Scientist: A tryptophan sits almost at the tip of our target, a rubrerythrin diiron-binding domain-containing protein.

The target sequence is: MWYVQPYHPAYPARQNNRLIKDLEKAVNGEHSAVVCYQKIAQKAPDAEAKQQILEIRQDEIRHFNAFLAFYTSLAGRKPDISITEPCPEQYWNALESALKDEQETVDFYLDIADYVKDRAIRDAFKRAAADEQNHAVWFLYFLSKR

The starting 86-residue minibinder is: MSEEEFEELMERLEELGREIVEEFGFDNFILEALFDADGEPEIIFLIFRSGDWVYAAEAPIKDLTPEEREELLEALREAIEEARRQ

Computed backbone of the complex, before any changes:
Amino acid sequence: MWYVQPYHPAYPARQNNRLIKDLEKAVNGEHSAVVCYQKIAQKAPDAEAKQQILEIRQDEIRHFNAFLAFYTSLAGRKPDISITEPCPEQYWNALESALKDEQETVDFYLDIADYVKDRAIRDAFKRAAADEQNHAVWFLYFLSKR
Amino acid sequence: MSEEEFEELMERLEELGREIVEEFGFDNFILEALFDADGEPEIIFLIFRSGDWVYAAEAPIKDLTPEEREELLEALREAIEEARRQ
Repeated sequence: MWYVQPYHPAYPARQNNRLIKDLEKAVNGEHSAVVCYQKIAQKAPDAEAKQQILEIRQDEIRHFNAFLAFYTSLAGRKPDISITEPCPEQYWNALESALKDEQETVDFYLDIADYVKDRAIRDAFKRAAADEQNHAVWFLYFLSKR
Repeated sequence: MSEEEFEELMERLEELGREIVEEFGFDNFILEALFDADGEPEIIFLIFRSGDWVYAAEAPIKDLTPEEREELLEALREAIEEARRQ
């Protein structure tokens, strides 16, 4: 049914420009991952890989919702949502691309967490960075089985 | 769900969102959907803003029956109201 999460960010509007741009990028990165990781799961060679990639995808959906909420709060509108990352058609190439994207995203989310003063937003990016690092380990594991 | 059924659901959610904004005194809302890899609608997000507060609602919509879609629509107001009481 409906899952509803309230947020009360306390970030000053004048200092929002950098955060709004970073949130837009984060929202679109998560959107791209949600689409791509289902495609990867559909092509997985075994049930373990498929199930785990779908669980990773669930984390991306949660990140998408949180960052969309933060963006809406700060900007007063929804961001433009599009596919901003490639999703290679071949399973092994897609895993390699996803691994690299996850690693880059860890740094990106930690950089945001370092400068954001709002505790709720900062903690959300710290948690998301930890999730992305865990995802990278899973993708590396599945790549090692090639 | 068919493309027609999805478009109808989105239209009804738009109308319901406007009603909730007016009823609860929210500033505005946004409505967004995520689609699966086959292009089928999977998840709906509604986000209501009131000053510094934001209420982010999400619901899975994949494979809902017409009856379940009606229940989803009927449940939104109560779900938002409950979240506000926190």

How do they meet?

Colleague: Every structure and outcome here is a computed prediction, not a measurement. That tryptophan, target W2, nestles among hydrophobic side chains from the binder's helices and sheet. The binder's third strand pairs with target Y3, Q5 and Y7 through backbone hydrogen bonds, while its first two strands cover a helical face bearing target I61, F64 and L68.

Scientist: Call the best binder so far the parent. Does L34V+F45R+Y55W make it weaker?

Colleague: Yes, far weaker in the prediction, with no reliable pose. Binder L34 and F45, on neighbouring strands, both touch target F64, while third-strand Y55 rests on target P6. Shrinking the leucine and introducing a charge may spoil the patch around F64, though the edits cannot be separated.

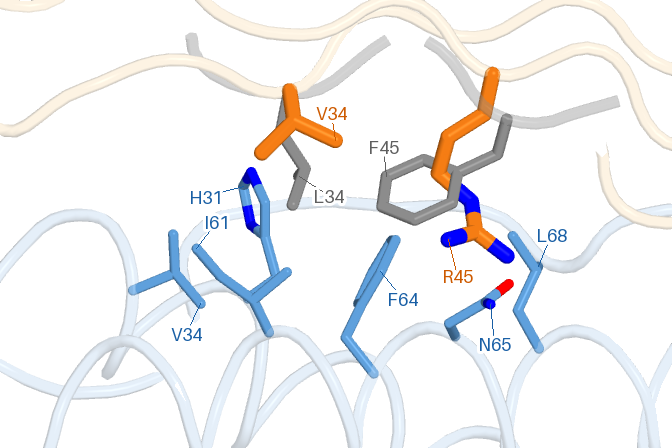
F45R+L34V laid onto the parent's pose near target H31, F64 and N65, with old side chains gray, new ones orange and target residues blue. These views use one predicted model apiece and draw its polar contacts as dashes; only those that persist from model to model count as bonds in the text.

Scientist: Where does the D36Y+L72V+A75L mutant stand relative to the parent?

Colleague: Behind it in predicted binding. The loop tyrosine meets target Q38, and second-helix L75 reaches target W2 and V4. But V72 loses the leucine's contact with target M1 and its backbone hydrogen bond to W2. Binder I44 and L76 also leave that tryptophan, suggesting a disturbed pocket.

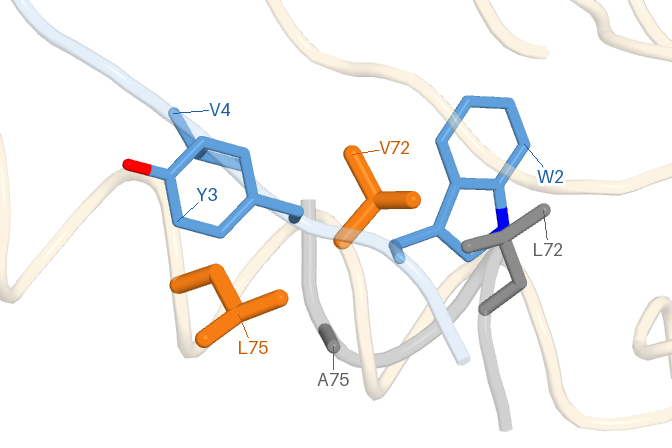
A75L+L72V near target W2, Y3 and V4, with the parent laid onto the mutant's pose.

Scientist: Does I30D+F35P+I47A render the binder less effective?

Colleague: Yes, it is predicted to be less effective, and its placement is uncertain. Both isoleucines extend from the parent's sheet to target L68 and T72, so replacing them probably removes hydrophobic cover. Binder F35 only grazes the target, but proline could distort the first strand.

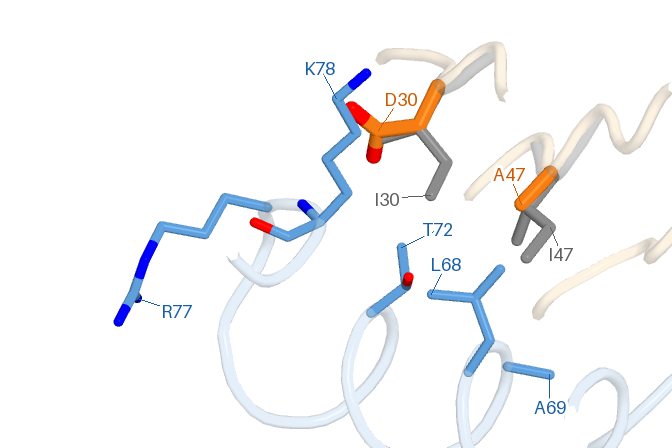
I30D+I47A near target L68, T72 and K78.

Scientist: Would L31F+L34K hold the target more firmly?

Colleague: No, far less firmly, by prediction, and without a dependable pose. In the parent's first strand, L31 makes a backbone hydrogen bond to target K78, and L34 lies against target H31 and F64. Lysine's charge may be costly to bury there.

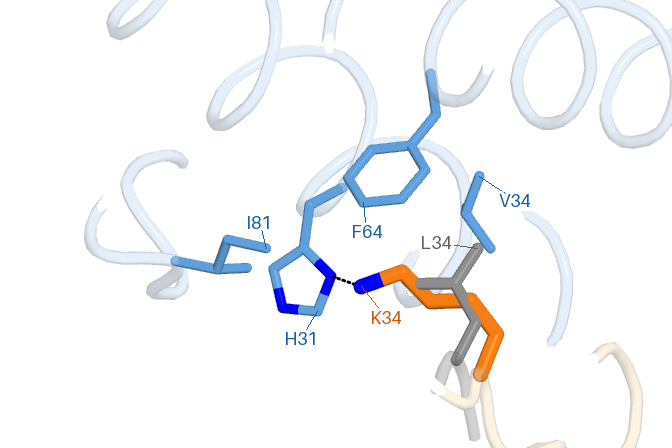
L34K near target H31 and F64.

Scientist: Is A37T+F45Y a favourable change?

Colleague: No, it is computed to be very unfavourable, with no trustworthy arrangement. The parent's loop residue A37 sits against target Q38 and K39, with a backbone hydrogen bond to Q38. Threonine might crowd that spot, while tyrosine could bring a poorly accommodated hydroxyl near target F64.

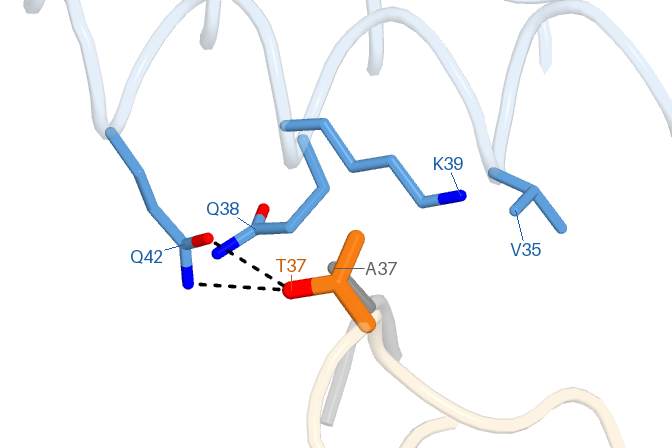
A37T near target Q38 and K39.

Scientist: Might I30H+D36L+I47K bind more poorly?

Colleague: Yes, much poorer binding is expected, and the new contacts are unclear. The parent's loop residue D36 hardly engages the target. The likelier trouble is replacing both isoleucines with polar residues, especially lysine at the position facing target L68 and A69.

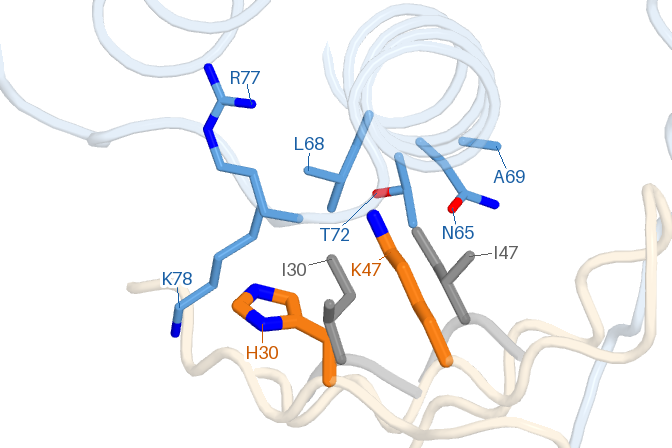
I47K+I30H laid onto the parent's pose near target L68, A69 and T72.

Scientist: Does I30E+E32Y+A56S make a weaker binder?

Colleague: Not weaker, just about equivalent in the prediction. Binder E30 gives up contact with target L68 and T72, and Y32 trades a salt bridge to target K78 for contact with target F64. On the third strand, S56 keeps its backbone pairing and adds a hydrogen bond to target N65. Gains may offset losses, and the parent stays.

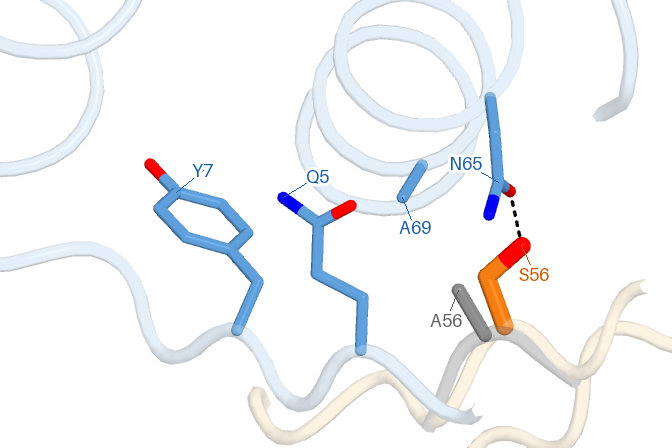
A56S near target Q5, Y7 and N65.

Scientist: Where does F35R+Y55F stand against the parent?

Colleague: Far ahead in predicted binding, so it becomes the parent. The contacts do not readily explain why. Binder R35 only brushes target V35, and F55 rests on target P6 as the tyrosine did. Elsewhere, binder F45 gains target L68, while L13 loses target W2. Arginine may suit a peripheral position, or losing the hydroxyl may suit the nonpolar proline ring.

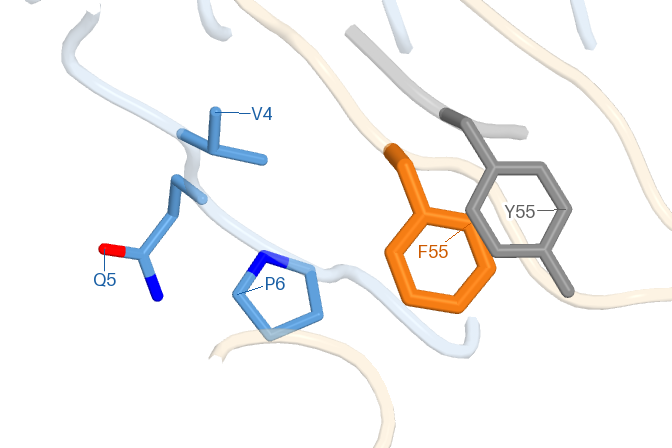
Y55F near target V4, Q5 and P6.

Scientist: Does E42Q+D52R+E58M render this new parent less effective?

Colleague: Yes, less effective as modelled. Second-strand Q42 loses the salt bridge to target R57, and third-strand M58 gains contact with target I61 but drops the hydrogen bond to target N65. Loop residue R52 reaches target H8 and the backbone of A10, apparently without making up the difference.

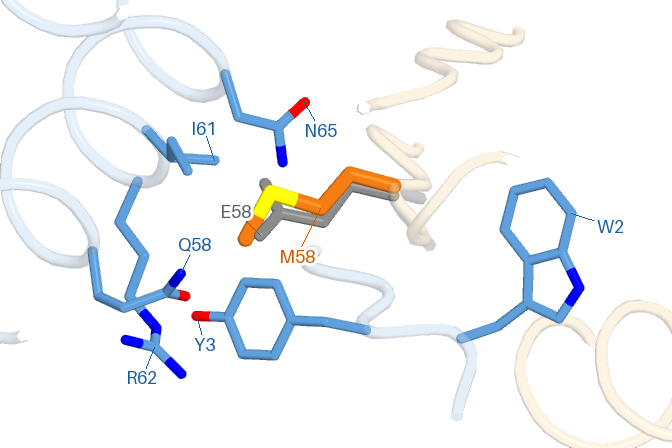
E58M near target Y3, I61 and N65.

Scientist: Would I30Y+W53T+E58R hold on more firmly?

Colleague: Yes, far more firmly by prediction, and all three edits carry forward. Binder Y30 keeps target T72 and K78, adds G76 and R77, and hydrogen-bonds to the G76 backbone. Third-strand T53 exchanges tryptophan's contacts with target P6 and Y7 for a hydrogen bond to H8. Binder R58 preserves the hydrogen bonds to target Y3 and N65 while reaching R62. Longer reach and well-placed polar groups plausibly help, but no edit can be credited alone.

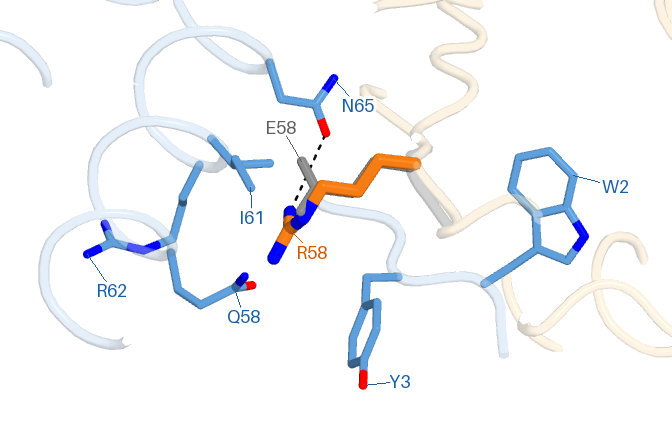
E58R near target Y3, R62 and N65.

Scientist: Is I47F+A57T favourable for binding?

Colleague: No, the prediction is strongly unfavourable. Binder F47 still meets target L68 and A69, and third-strand T57 stays against target W2 and V4, even adding a hydrogen bond to the Y3 backbone. However, binder I44 loses target W2 and binder F45 loses target I61, so the extra bulk may shift the sheet.

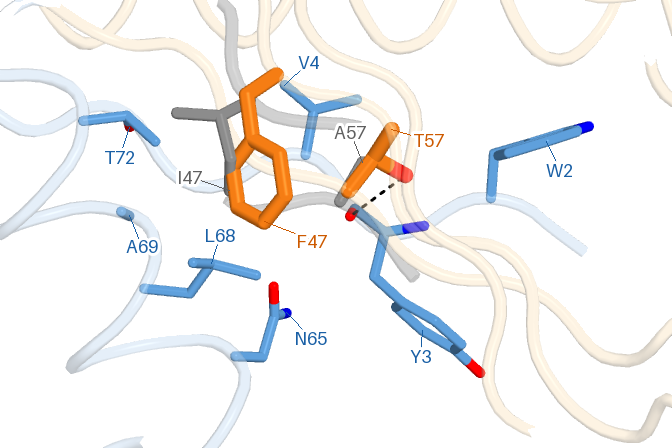
A57T+I47F near target W2, V4, L68 and A69.

Scientist: Might E42Q+F45W+A79R bind more poorly?

Colleague: Yes, far poorer binding is expected, with no convincing pose. Glutamine removes the charge paired with target R57. Tryptophan may overfill the space among target I61, F64, N65 and L68, and arginine replaces a small helical residue facing hydrophobic target V4.

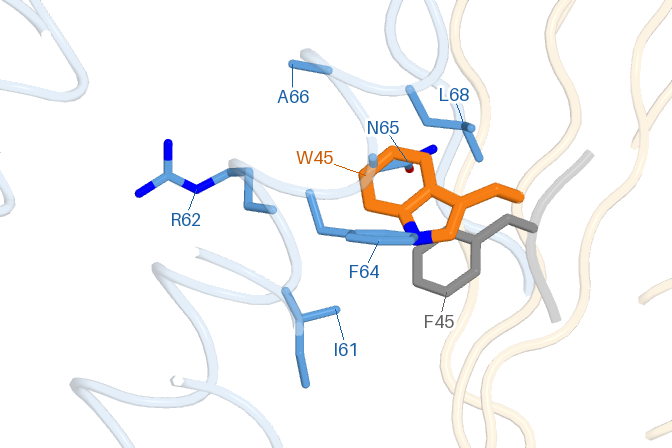
F45W laid onto the parent's pose near target I61, F64, N65 and L68.

Scientist: Does L34F+R58I+A79W weaken the binder?

Colleague: Yes, it is predicted to be much weaker, and its docking is unresolved. The large rings may crowd target H31, F64 and V4. Isoleucine also cannot reproduce the side-chain hydrogen bond from binder R58 to target N65.

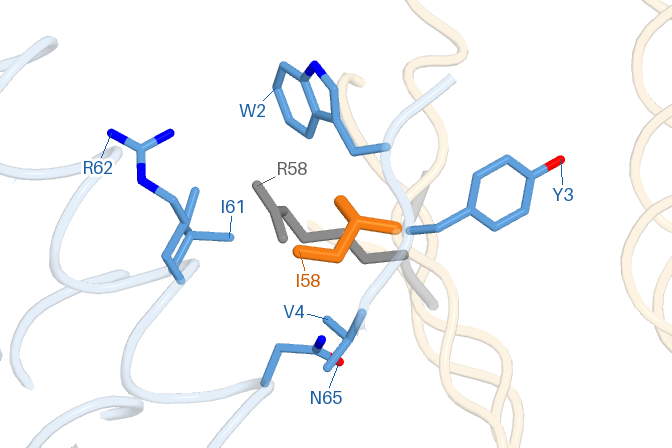
R58I near target Y3, R62 and N65.

Scientist: Where does the I43M+A83V mutant stand?

Colleague: Behind the parent in computed binding. Second-strand M43 keeps contact with target I61. Near the end of the second helix, V83 touches target P6 and H8 but loses alanine's backbone hydrogen bond to H8. Its branched side chain may nudge the target's strand aside.

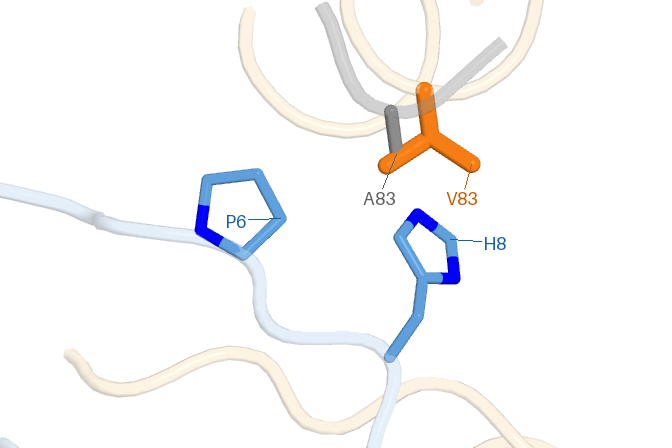
A83V near target P6 and H8.

Scientist: Does I43L+F45W+A83L render the binder less effective?

Colleague: Yes, far less effective in the prediction. Binder W45 gains a hydrogen bond to target N65 but leaves target I61, which binder L43 now scarcely reaches. Binder L83 spreads over target V4, Q5 and P6, losing the bond to H8. Uncovering hydrophobic I61 could be part of the cost.

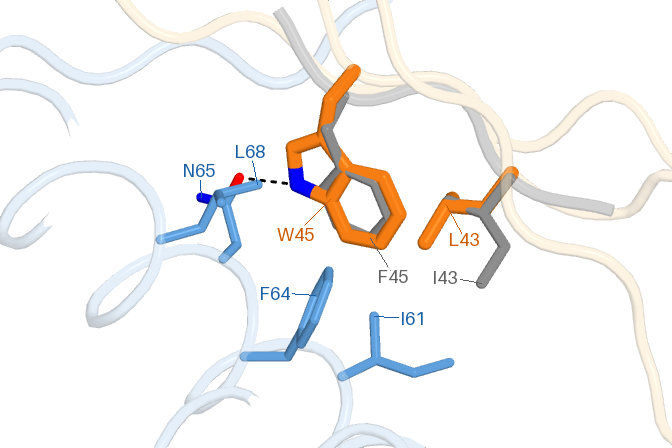
F45W+I43L near target I61, F64 and N65.

Scientist: Would A57K+E71Y hold the target more firmly?

Colleague: No, much less firmly, as modelled. Second-helix Y71 gains contact with target M1, but K57 puts a long, charged side chain against hydrophobic target W2 and V4. Binder F55 loses target V4 and P6, suggesting that the paired strands fit less snugly.

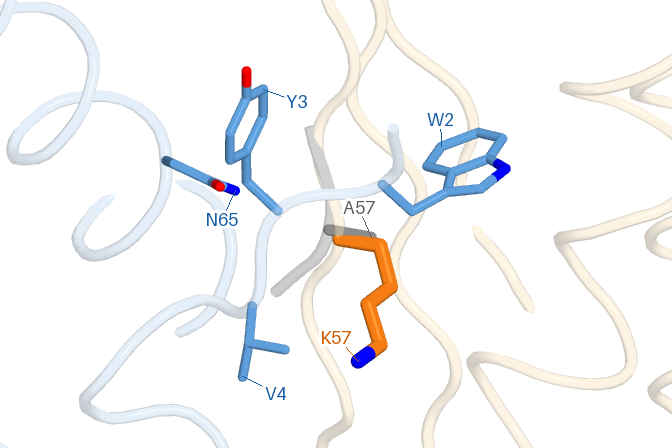
A57K near target W2, Y3 and V4.

Scientist: Which design is best overall?

Colleague: The one carrying I30Y+F35R+W53T+Y55F+E58R. It is predicted to bind far better than the start, with a confidently modelled interface.

Its sequence is: MSEEEFEELMERLEELGREIVEEFGFDNFYLEALRDADGEPEIIFLIFRSGDTVFAARAPIKDLTPEEREELLEALREAIEEARRQ

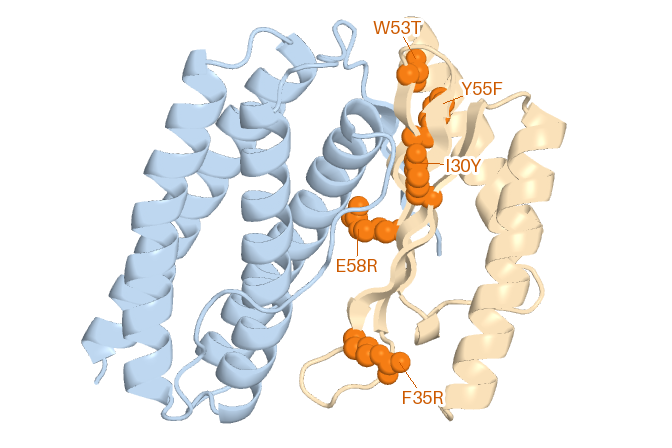
The final complex, with the target pale blue, the binder pale orange and side chains that differ from the start as orange spheres.

Scientist: So what does this target want from a binder?

Colleague: The predictions favour a strand whose positions 54, 56 and 58 pair with target Y7, Q5 and Y3, while hydrophobic binder I44, L46, A57, A59 and L72 surround target W2. Against the target's helices, they favour closely fitted nonpolar side chains: binder L34, I43, F45 and I47.

Around that core, they favour hydrogen bonds from binder Y30, T53 and R58, and a salt bridge from binder E42 to target R57. Binder F55 over target P6 is favoured together with peripheral R35.

They discourage charge or resizing at binder positions 34, 45 and 47, extra bulk at alanines 37, 57, 79 and 83, and a nonpolar side chain at 58. Because every mutant combines edits, each of these single-position preferences is an inference.